Improving a minibinder against a Brevundimonas DUF86 domain-containing protein

Target, the DUF86 domain-containing protein: MEAQRTGRGHRGRPGPPRRRRRSRHDASGKLGLYEQRPGAAVIEPAFVNLLRDIRDYAAEAVETVGDRSAEDILSERMREHSVLRTTQIVGEASAQLLKLQPEGFPGVELREATRFRNILVHGYGKIRMDSVVAIVRDDLPRLIAAVDALLSETHP

Starting binder: MTEEEKIKLIEEAFAEYEKEVEKIKKKFEDVLNPDEDPDKLKDIIELLDFEVSKVFRKFNEKVEKIEQ

In silico complex, binder last:
């Protein structure tokens, strides 16, 4: 019997998937499912989904890297592929989110995160993986914390 | 599908993806001049990144199917 907040109610909306604001559809997302305070920021459900993707894939990248060196990651092809893929997904989701919301979100360094898309263009081998490991260790934990803080303010 | 079969297919998909990225880099090789106007260079890099993002999506879709 664990009480759960169901702030994840955005799904199953009309047929065309849309990144646009859905003001005409979002009059009430869920009756009584979360509390809105006067003046609190309201994050559109599509932005919440992208923010959660950023957090989840960033967390996967952090777990995959762990304490490993770039050389250790390169020695196992599946680990190399996973780290590159998840890190680039974070960059792609961040870029998409900024396209939809150019002013960004308080405390979330989305512009910095969009640069993760460039990993595969600007290097290869150990030099590239050194850069990826630095991103995963230095940037992704801050990004995760910022996204969690933002989502907690809008009731998870 | 066995785990070894999945690994092989993912490695093949990744190799194809890297080849496609190299083709894109070669297309942009002549215009990625470090002496170029910084604003123009930024626009060219953004176009290059857009092209790479397209081939990345194809790769990611392949991996998702294999992992399914």
């Amino acid at each position: 019997m664990e009480a759960q907040r169901t702030g994840r109610g955005h799904r199953g909306r009309p047929g065309p998937p849309r990144r646009r604001r859905r003001s005409r559809h979002d009059a009430s997302g869920k009756l009584g499912l979360y509390e809105q305070r006067p003046g609190a920021a309201v994050i559109e459900p599509a932005f919440v989904n992208l923010l959660r993707d950023i957090r989840d894939y960033a967390a996967e990248a952090v777990e995959t890297v762990g304490d490993r060196s770039a050389e250790d990651i390169l020695s196992e092809r599946m680990r190399e592929h996973s780290v590159l893929r998840t890190t680039q997904i974070v960059g792609e989701a961040s870029a998409q989110l900024l396209k939809l919301q150019p002013e960004g979100f308080p405390g979330v360094e989305l512009r910095e995160a969009t640069r993760f898309r460039n990993i595969l263009v600007h290097g290869y081998g150990k030099i590239r993986m050194d850069s990826v490991v630095a991103i995963v260790r230095d940037d992704l934990p801050r990004l995760i914390a910022a996204v969690d803080a933002l989502l907690s303010e809008t009731h998870p | 599908m066995t785990e070894e079969e999945k690994i092989k297919l993912i490695e093949e998909a990744f190799a194809e993806y890297e080849k496609e990225v190299e083709k894109i880099k070669k297309k942009f090789e002549d215009v990625l001049n470090p002496d170029e106007d910084p604003d123009k260079l930024k626009d060219i890099i953004e176009l290059l990144d857009f092209e790479v993002s397209k081939v990345f999506r194809k790769f990611n879709e392949k991996v998702e199917k294999i992992e399914q």

Every structure and outcome here is a computed prediction rather than a laboratory measurement.

Q: The starting binder has no reliable placement on the target, so its contacts are unknown. What's the verdict on F14D in helix 1, with D49E and R57K in helix 2?

A: Unfavourable, with weaker predicted binding, so the start remains the baseline, the design each step builds on. The variant also lacks a reliable placement, leaving no contacts to explain the result.

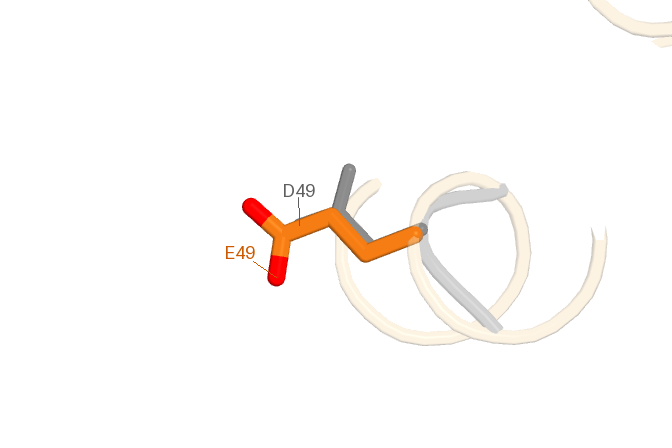
D49E, with no target residue near enough to draw; close-ups show old side chains in gray, new ones in orange and target residues in blue. Here and below, any dashes link polar atoms that lie close in one sampled model; some don't hold up in repeat predictions, and the text doesn't count them.

Q: Would making K42D and D49N, both in helix 2, give me a better binder than I have now?

A: Yes, a better one is predicted, and the pair enters the baseline. The binder now settles on the target. Its N49 grazes target N118 and V121, while its D42 makes no lasting contact. Such sparse contacts hardly explain the gain, and neither replacement can be credited alone.

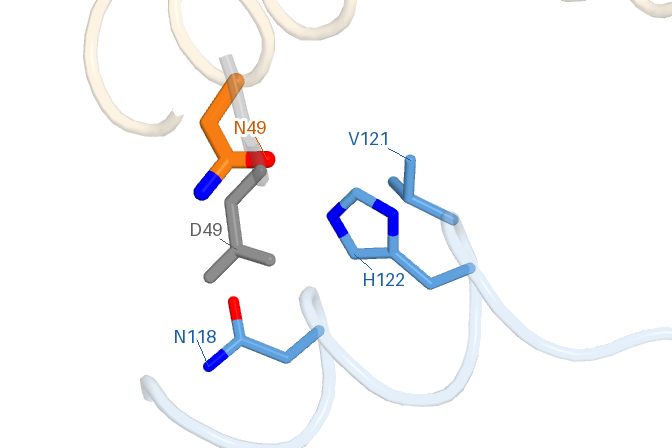
D49N beside target N118, V121 and H122.

Q: Binder E22 in helix 1 hydrogen-bonds to target Y124, and binder F56 in helix 2 lies against target R85, Q88, I89 and E92. Does a variant with E22K and F56V bind less or more avidly?

A: Far less avidly, the prediction says, and its placement becomes uncertain. Valine probably cannot fill the space the phenyl ring covered, though the charge reversal at position 22 may share the blame.

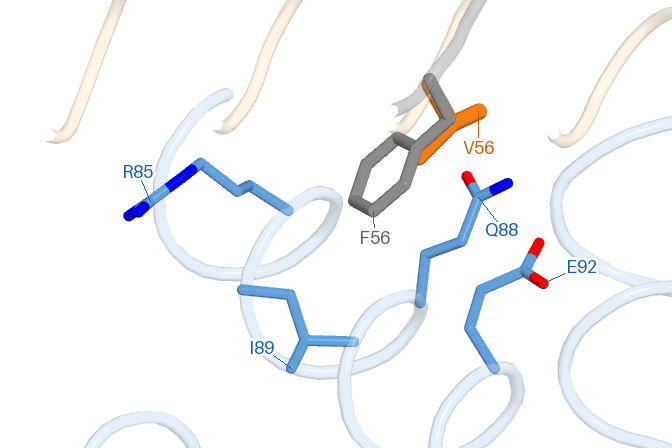
F56V overlaid on the earlier pose, with target R85, Q88, I89 and E92.

Q: Binder K25 in helix 1 rests against target V121 and Y124, hydrogen-bonding to Y124 and to the backbone of V121. Does K25Y retain less affinity than the baseline?

A: Yes, it is expected to retain much less. No dependable binding mode remains. A rigid ring is probably a poor substitute for lysine's flexible chain, which can deliver an amine to a backbone carbonyl.

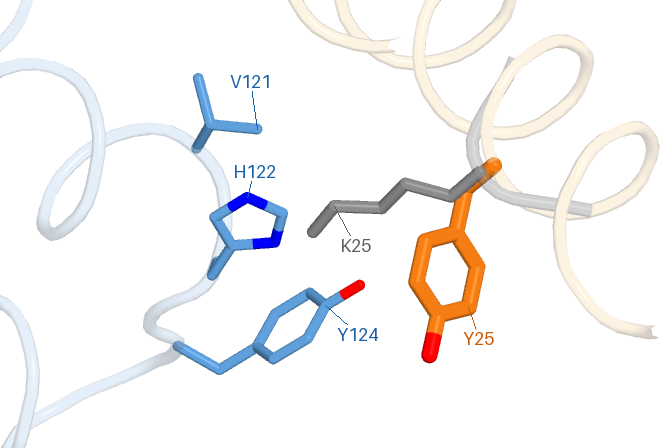
K25Y overlaid on the earlier pose, with target V121, H122 and Y124.

Q: Binder V63, late in helix 2, leans on target R85. Should V63D be considered a gain-of-binding variant?

A: No, it loses much of its predicted binding and has no settled placement. Aspartate might seem a natural partner for arginine, but arginine also has a hydrocarbon stem, and this spot appears to call for nonpolar packing.

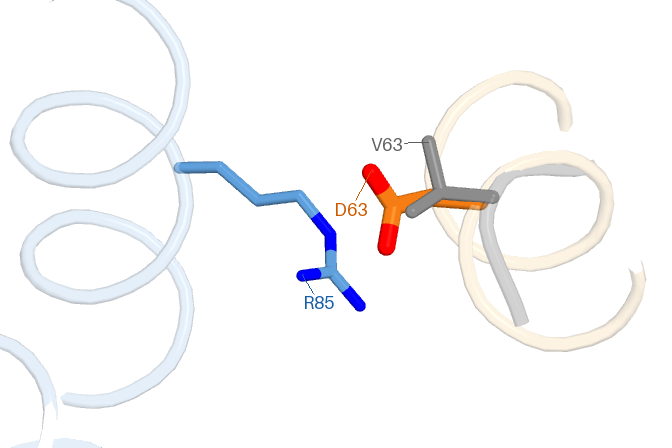
V63D overlaid on the earlier pose, with target R85.

Q: In binder helix 2, V52 touches target V121, F59 touches target R85, and E67 has no regular partner. Do V52L, F59Y and E67L together enhance binding?

A: Yes, they enhance modelled binding, and all three join the baseline. L52 and Y59 keep the same partners, and L67 brushes target R85. The binder shifts, bringing its Y17 and V21 against target L120 and its N49 against target R117, while its E11 stops packing against target H81. The altered side chains may seat the helices better, but this step cannot separate their effects.

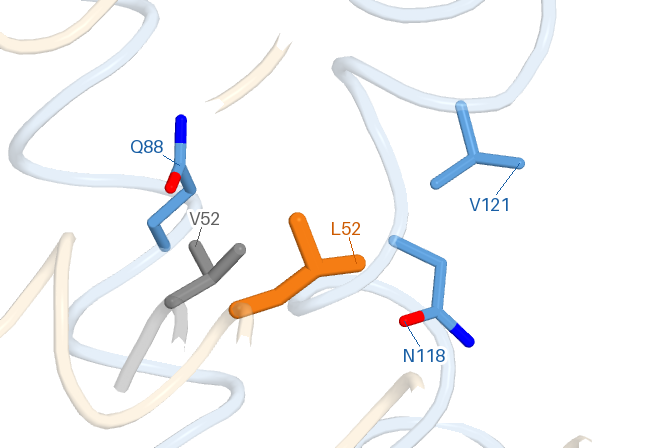
V52L beside target Q88, N118 and V121.

Q: Binder Y59 now lies against target R85. What's the verdict on Y59Q?

A: Strongly unfavourable, with much weaker computed binding and no trustworthy pose. Glutamine can form hydrogen bonds, but it probably cannot mimic tyrosine's combination of a broad aromatic face and a hydroxyl at the tip.

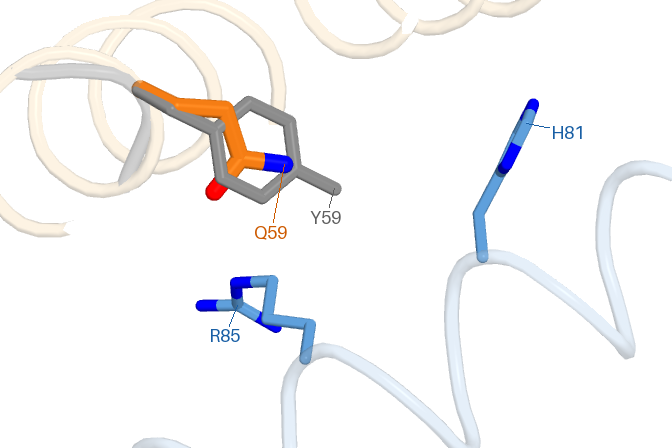
Y59Q overlaid on the earlier pose, with target H81 and R85.

Q: Binder S53 in helix 2 hydrogen-bonds to target E92. Would choosing S53F give me a better binder?

A: No, a far worse one is predicted, with no clear place on the target. Phenylalanine removes the hydroxyl that bonded to the carboxylate, and probably forces a bulky ring into a tight polar spot.

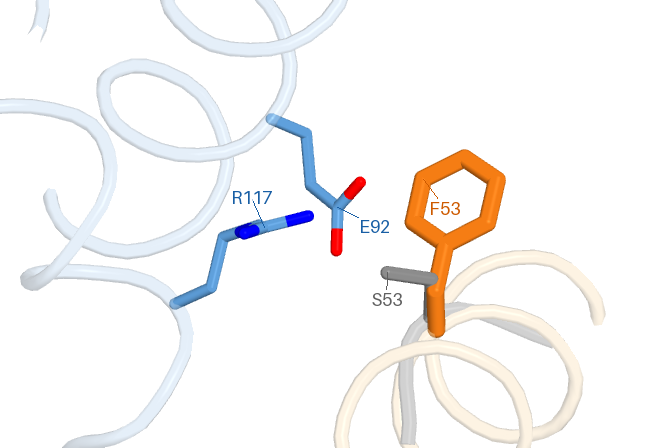
S53F overlaid on the earlier pose, with target E92 and R117.

Q: Binder E11 in helix 1 forms a salt bridge with target R77, binder K25 contacts target V121 and Y124, and binder S53 bonds to target E92. With E11K, K25L and S53T, does the design bind less or more avidly?

A: Much less avidly, as modelled, and in a different pose. Binder K11 meets target M78, binder L25 packs against target Y124 with a backbone hydrogen bond, and binder T53 bonds to target Q88 and touches I89. These new contacts apparently fail to repay the lost polar pairings, though no single replacement can be blamed.

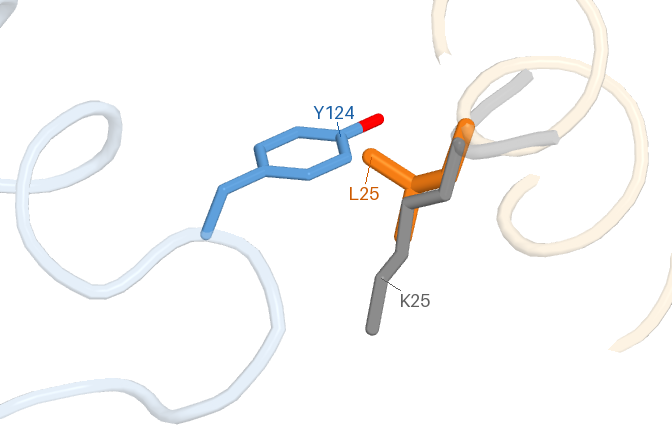
K25L beside target Y124, with the old binder laid onto the new pose.

Q: Binder E18 and V21 in helix 1 respectively form a salt bridge with target R128 and touch target L120, while binder V63 meets target R85. Does a variant with E18A, V21I and V63L retain less affinity?

A: Yes, its predicted affinity is far lower, and its position cannot be pinned down. Alanine cannot keep the salt bridge, and the two larger side chains may crowd the interface. Any of these could be responsible.

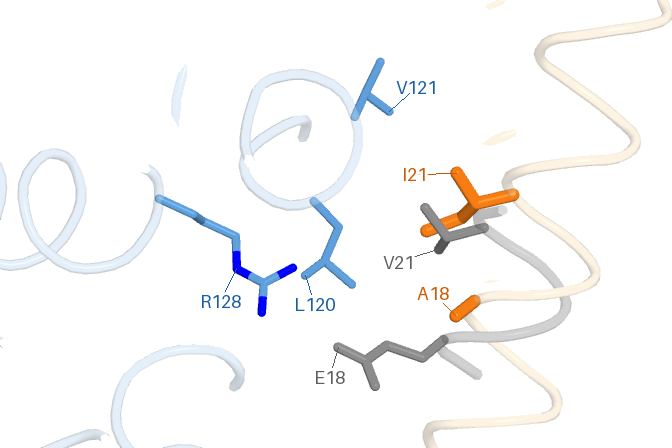
V21I and E18A with target L120, V121 and R128.

Q: Y59F restores the starting residue at a binder position that rests on target R85. Should it be considered a gain-of-binding variant?

A: No, computed binding falls sharply, and no reliable pose survives. This isolates one of the three replacements adopted together and suggests that the tyrosine hydroxyl matters in this baseline. Why is unclear, since Y59 shows only packing against the target.

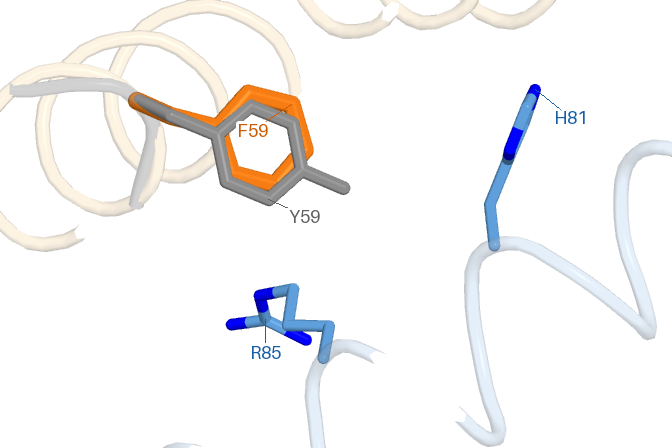
Y59F overlaid on the earlier pose, with target H81 and R85.

Q: Binder L48 in helix 2 has no persistent contact with the target. Does L48Q enhance binding?

A: Yes, it enhances predicted binding and is carried into the baseline. Q48 has no regular partner either. Elsewhere, binder E11 gains packing against target R77, and binder E22 loses its hydrogen bond to target Y124. A polar side chain may suit this position outside the interface, but the contacts offer no direct explanation.

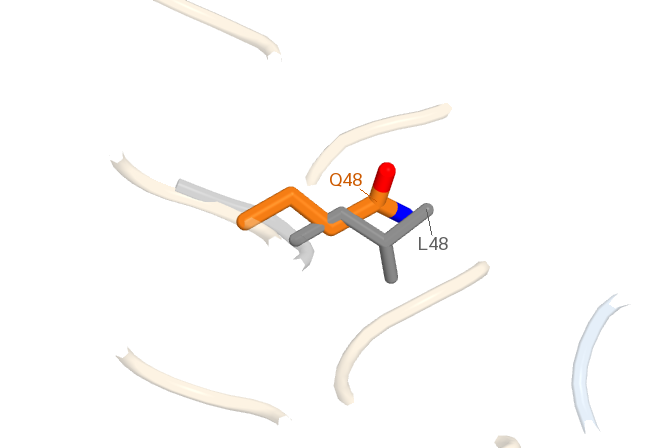
L48Q, with no target residue near enough to draw.

Q: Binder K25 now lies against target V121 and hydrogen-bonds to its backbone. What's the verdict on K25F?

A: Unfavourable, with weaker binding expected. The ring packs against target V121 and H122 but cannot make the hydrogen bond. Binder S53 gains a bond to target R117, while binder F14 and Y17 lose packing against target L120, and Y17 also against target Q88. As with tyrosine, losing the flexible, amine-tipped chain is the likely cost.

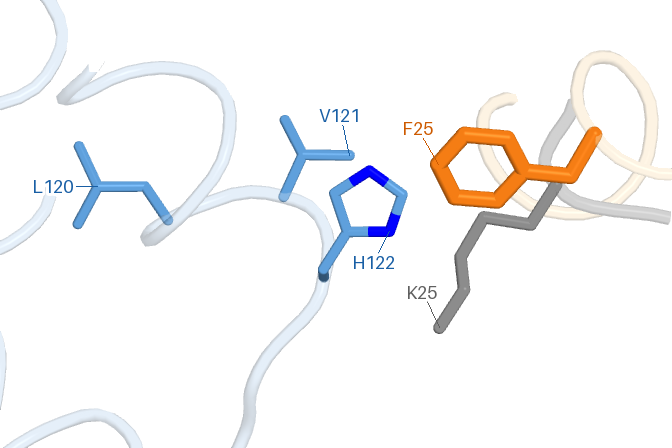
K25F beside target L120, V121 and H122.

Q: Binder E46 in helix 2 makes no lasting target contact. Would making E46L give me a better binder?

A: No, the prediction is a worse binder. L46 finds no steady partner, and binder E11 loses its packing against target R77. The contacts say little about why, though trading a charge for a greasy side chain brings no obvious benefit when the target does not cover it.

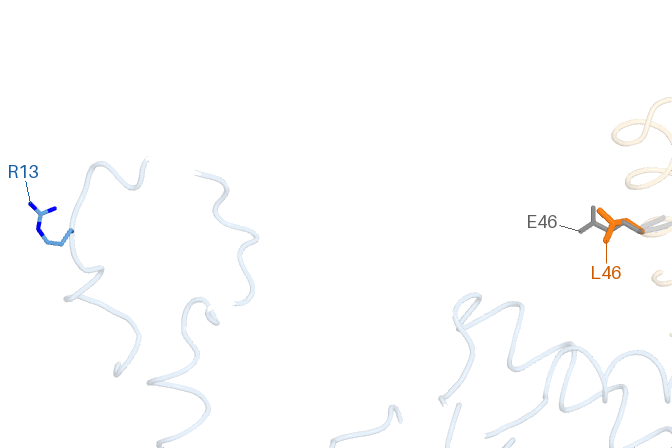
E46L with target R13.

Q: Binder V63 still leans on target R85. Does V63Q bind less or more avidly than the baseline?

A: Far less avidly, by prediction. Q63 still touches target R85, but the binder shifts. Together with the aspartate result, this suggests that a polar group fits poorly here, charged or not, and that compact, nonpolar valine suits the arginine better.

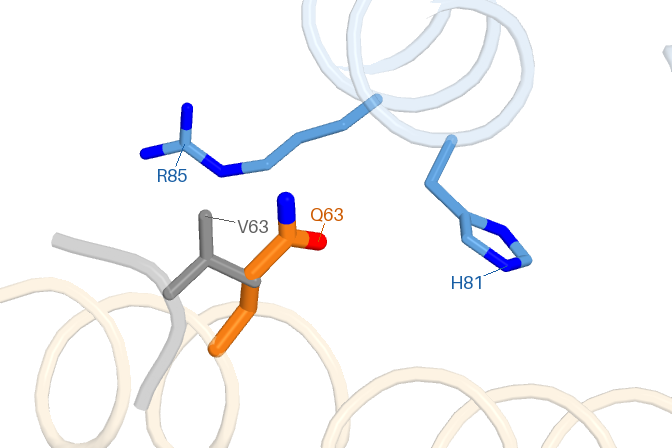
V63Q beside target H81 and R85.

Q: Binder I7, early in helix 1, sits against target M78. Does I7L retain less affinity than the baseline?

A: No, it is predicted to hold more, and it becomes the baseline. L7 reaches both target R77 and M78. Binder E11 regains packing against target H81, and binder S53 adds a hydrogen bond to target R117. Some packing is lost, between binder F14 and target L84 and L120, and between binder Y17 and target Q88. Leucine matches isoleucine in size but branches farther from the backbone, which may fit this patch better.

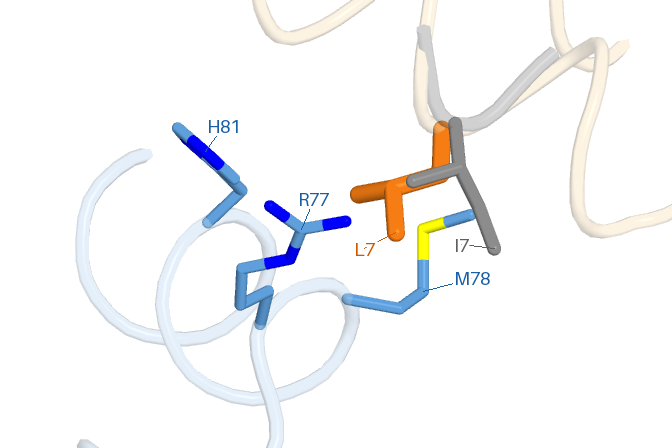
I7L beside target R77, M78 and H81.

Q: Binder E11 now lies against target R77 and H81 and keeps its salt bridge with R77. Should E11Q be considered a gain-of-binding variant?

A: No, it loses modelled binding. Q11 only grazes the same two target residues, and the salt bridge is gone. Glutamine has nearly the shape of glutamate, so the missing negative charge is the likely cause.

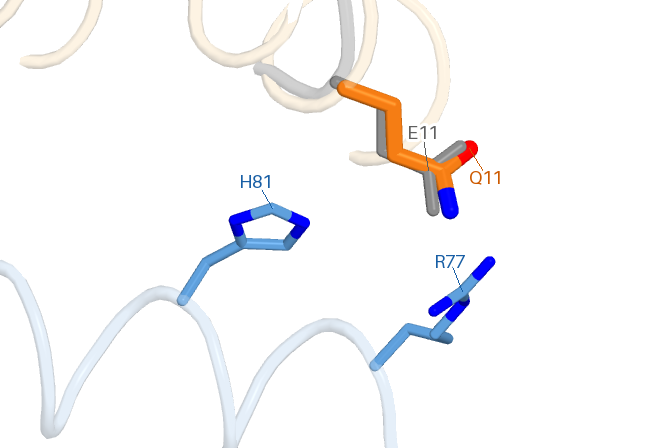
E11Q beside target R77 and H81.

Q: Binder V21 brushes target V121, binder F56 covers target Q88, I89 and E92, and binder N60 in helix 2 hydrogen-bonds to target R85 and touches I89. Do V21L, F56Y and N60H together enhance binding?

A: No, they greatly reduce computed binding, and the binder takes a different pose. Its L21 skims target H81 and R85. Its Y56 hydrogen-bonds to target E60 and S82 and lies against S82, R85 and T86, while its H60 meets target Y57 and bonds to target E60. All three side chains grow, so the earlier fit may no longer have room for them, but their effects cannot be separated.

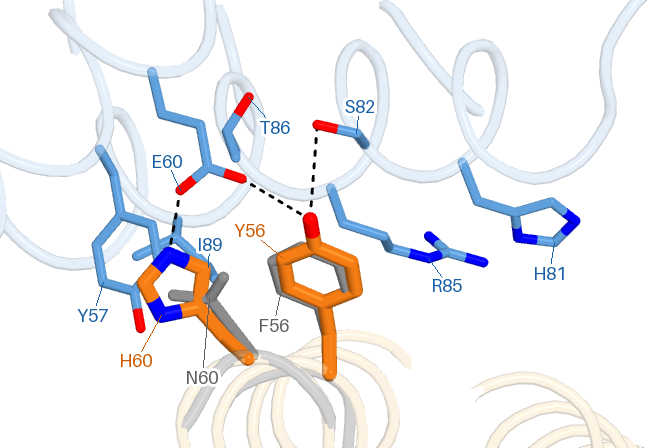
F56Y and N60H with target Y57, E60, H81, S82, R85, T86 and I89, with the old binder laid onto the new pose.

Q: Binder E3, near the start of helix 1, lightly touches target M78, while binder E11 pairs with target R77 and rests against H81. What's the verdict on E3D with E11K?

A: Strongly unfavourable, with far weaker predicted binding and no dependable placement. Lysine would set a positive charge beside the arginine, a likely penalty that agrees with the other losses involving position 11, although E3D may contribute.

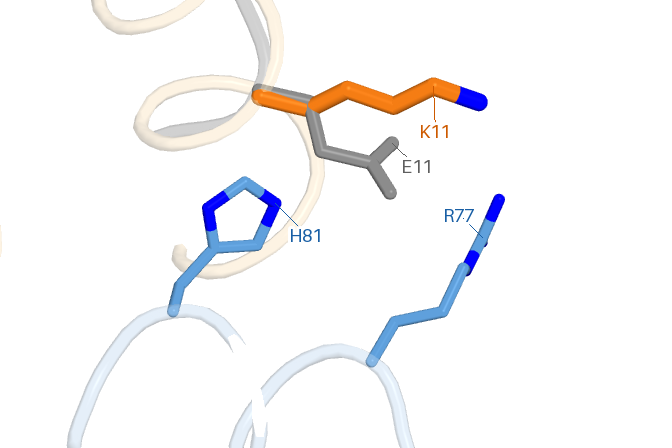
E11K overlaid on the earlier pose, with target R77 and H81.

The best design overall carries I7L, K42D, L48Q, D49N, V52L, F59Y and E67L. It is predicted to bind far better than the start, with a confidently modelled interface.

Final binder: MTEEEKLKLIEEAFAEYEKEVEKIKKKFEDVLNPDEDPDKLDDIIELQNFELSKVFRKYNEKVEKILQ

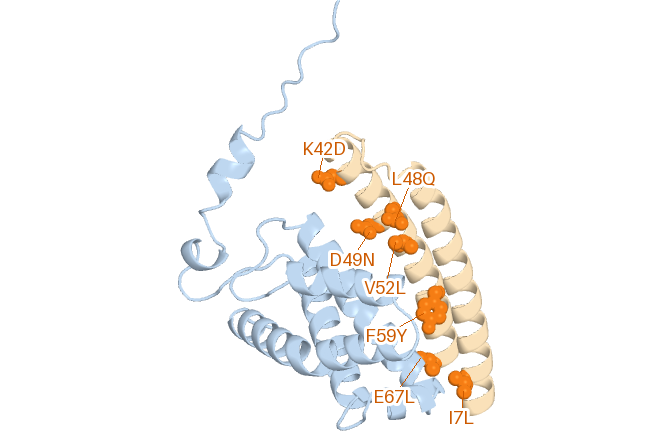
The final complex, with the target in pale blue, the binder in pale orange and the side chains that differ from the start as orange spheres.

Against this target, the predictions favour two helices that combine close packing with a few well-placed polar groups. On binder helix 1, they favour leucine at 7 against target R77 and M78, a negative charge at 11 for target R77, and a flexible lysine at 25 to reach the backbone of target V121. Binder I10 and F14 add nonpolar packing around target H81, and binder Y17 hydrogen-bonds to target Q88, though no step tests these three alone.

On binder helix 2, the favoured arrangement has leucine at 52 against target V121, a small serine at 53 bonding to target E92 and R117, and phenylalanine at 56 over target Q88, I89 and E92. Tyrosine at 59, a hydrogen-bonding asparagine at 60 and a compact valine at 63 surround target R85.

The predictions argue against removing or reversing the charge at binder position 11, placing rings at 25 or 53, making 63 polar, or exchanging the tyrosine at 59 even for phenylalanine. At 46 and 48, which have no lasting target partner, they prefer a charged or polar side chain to leucine.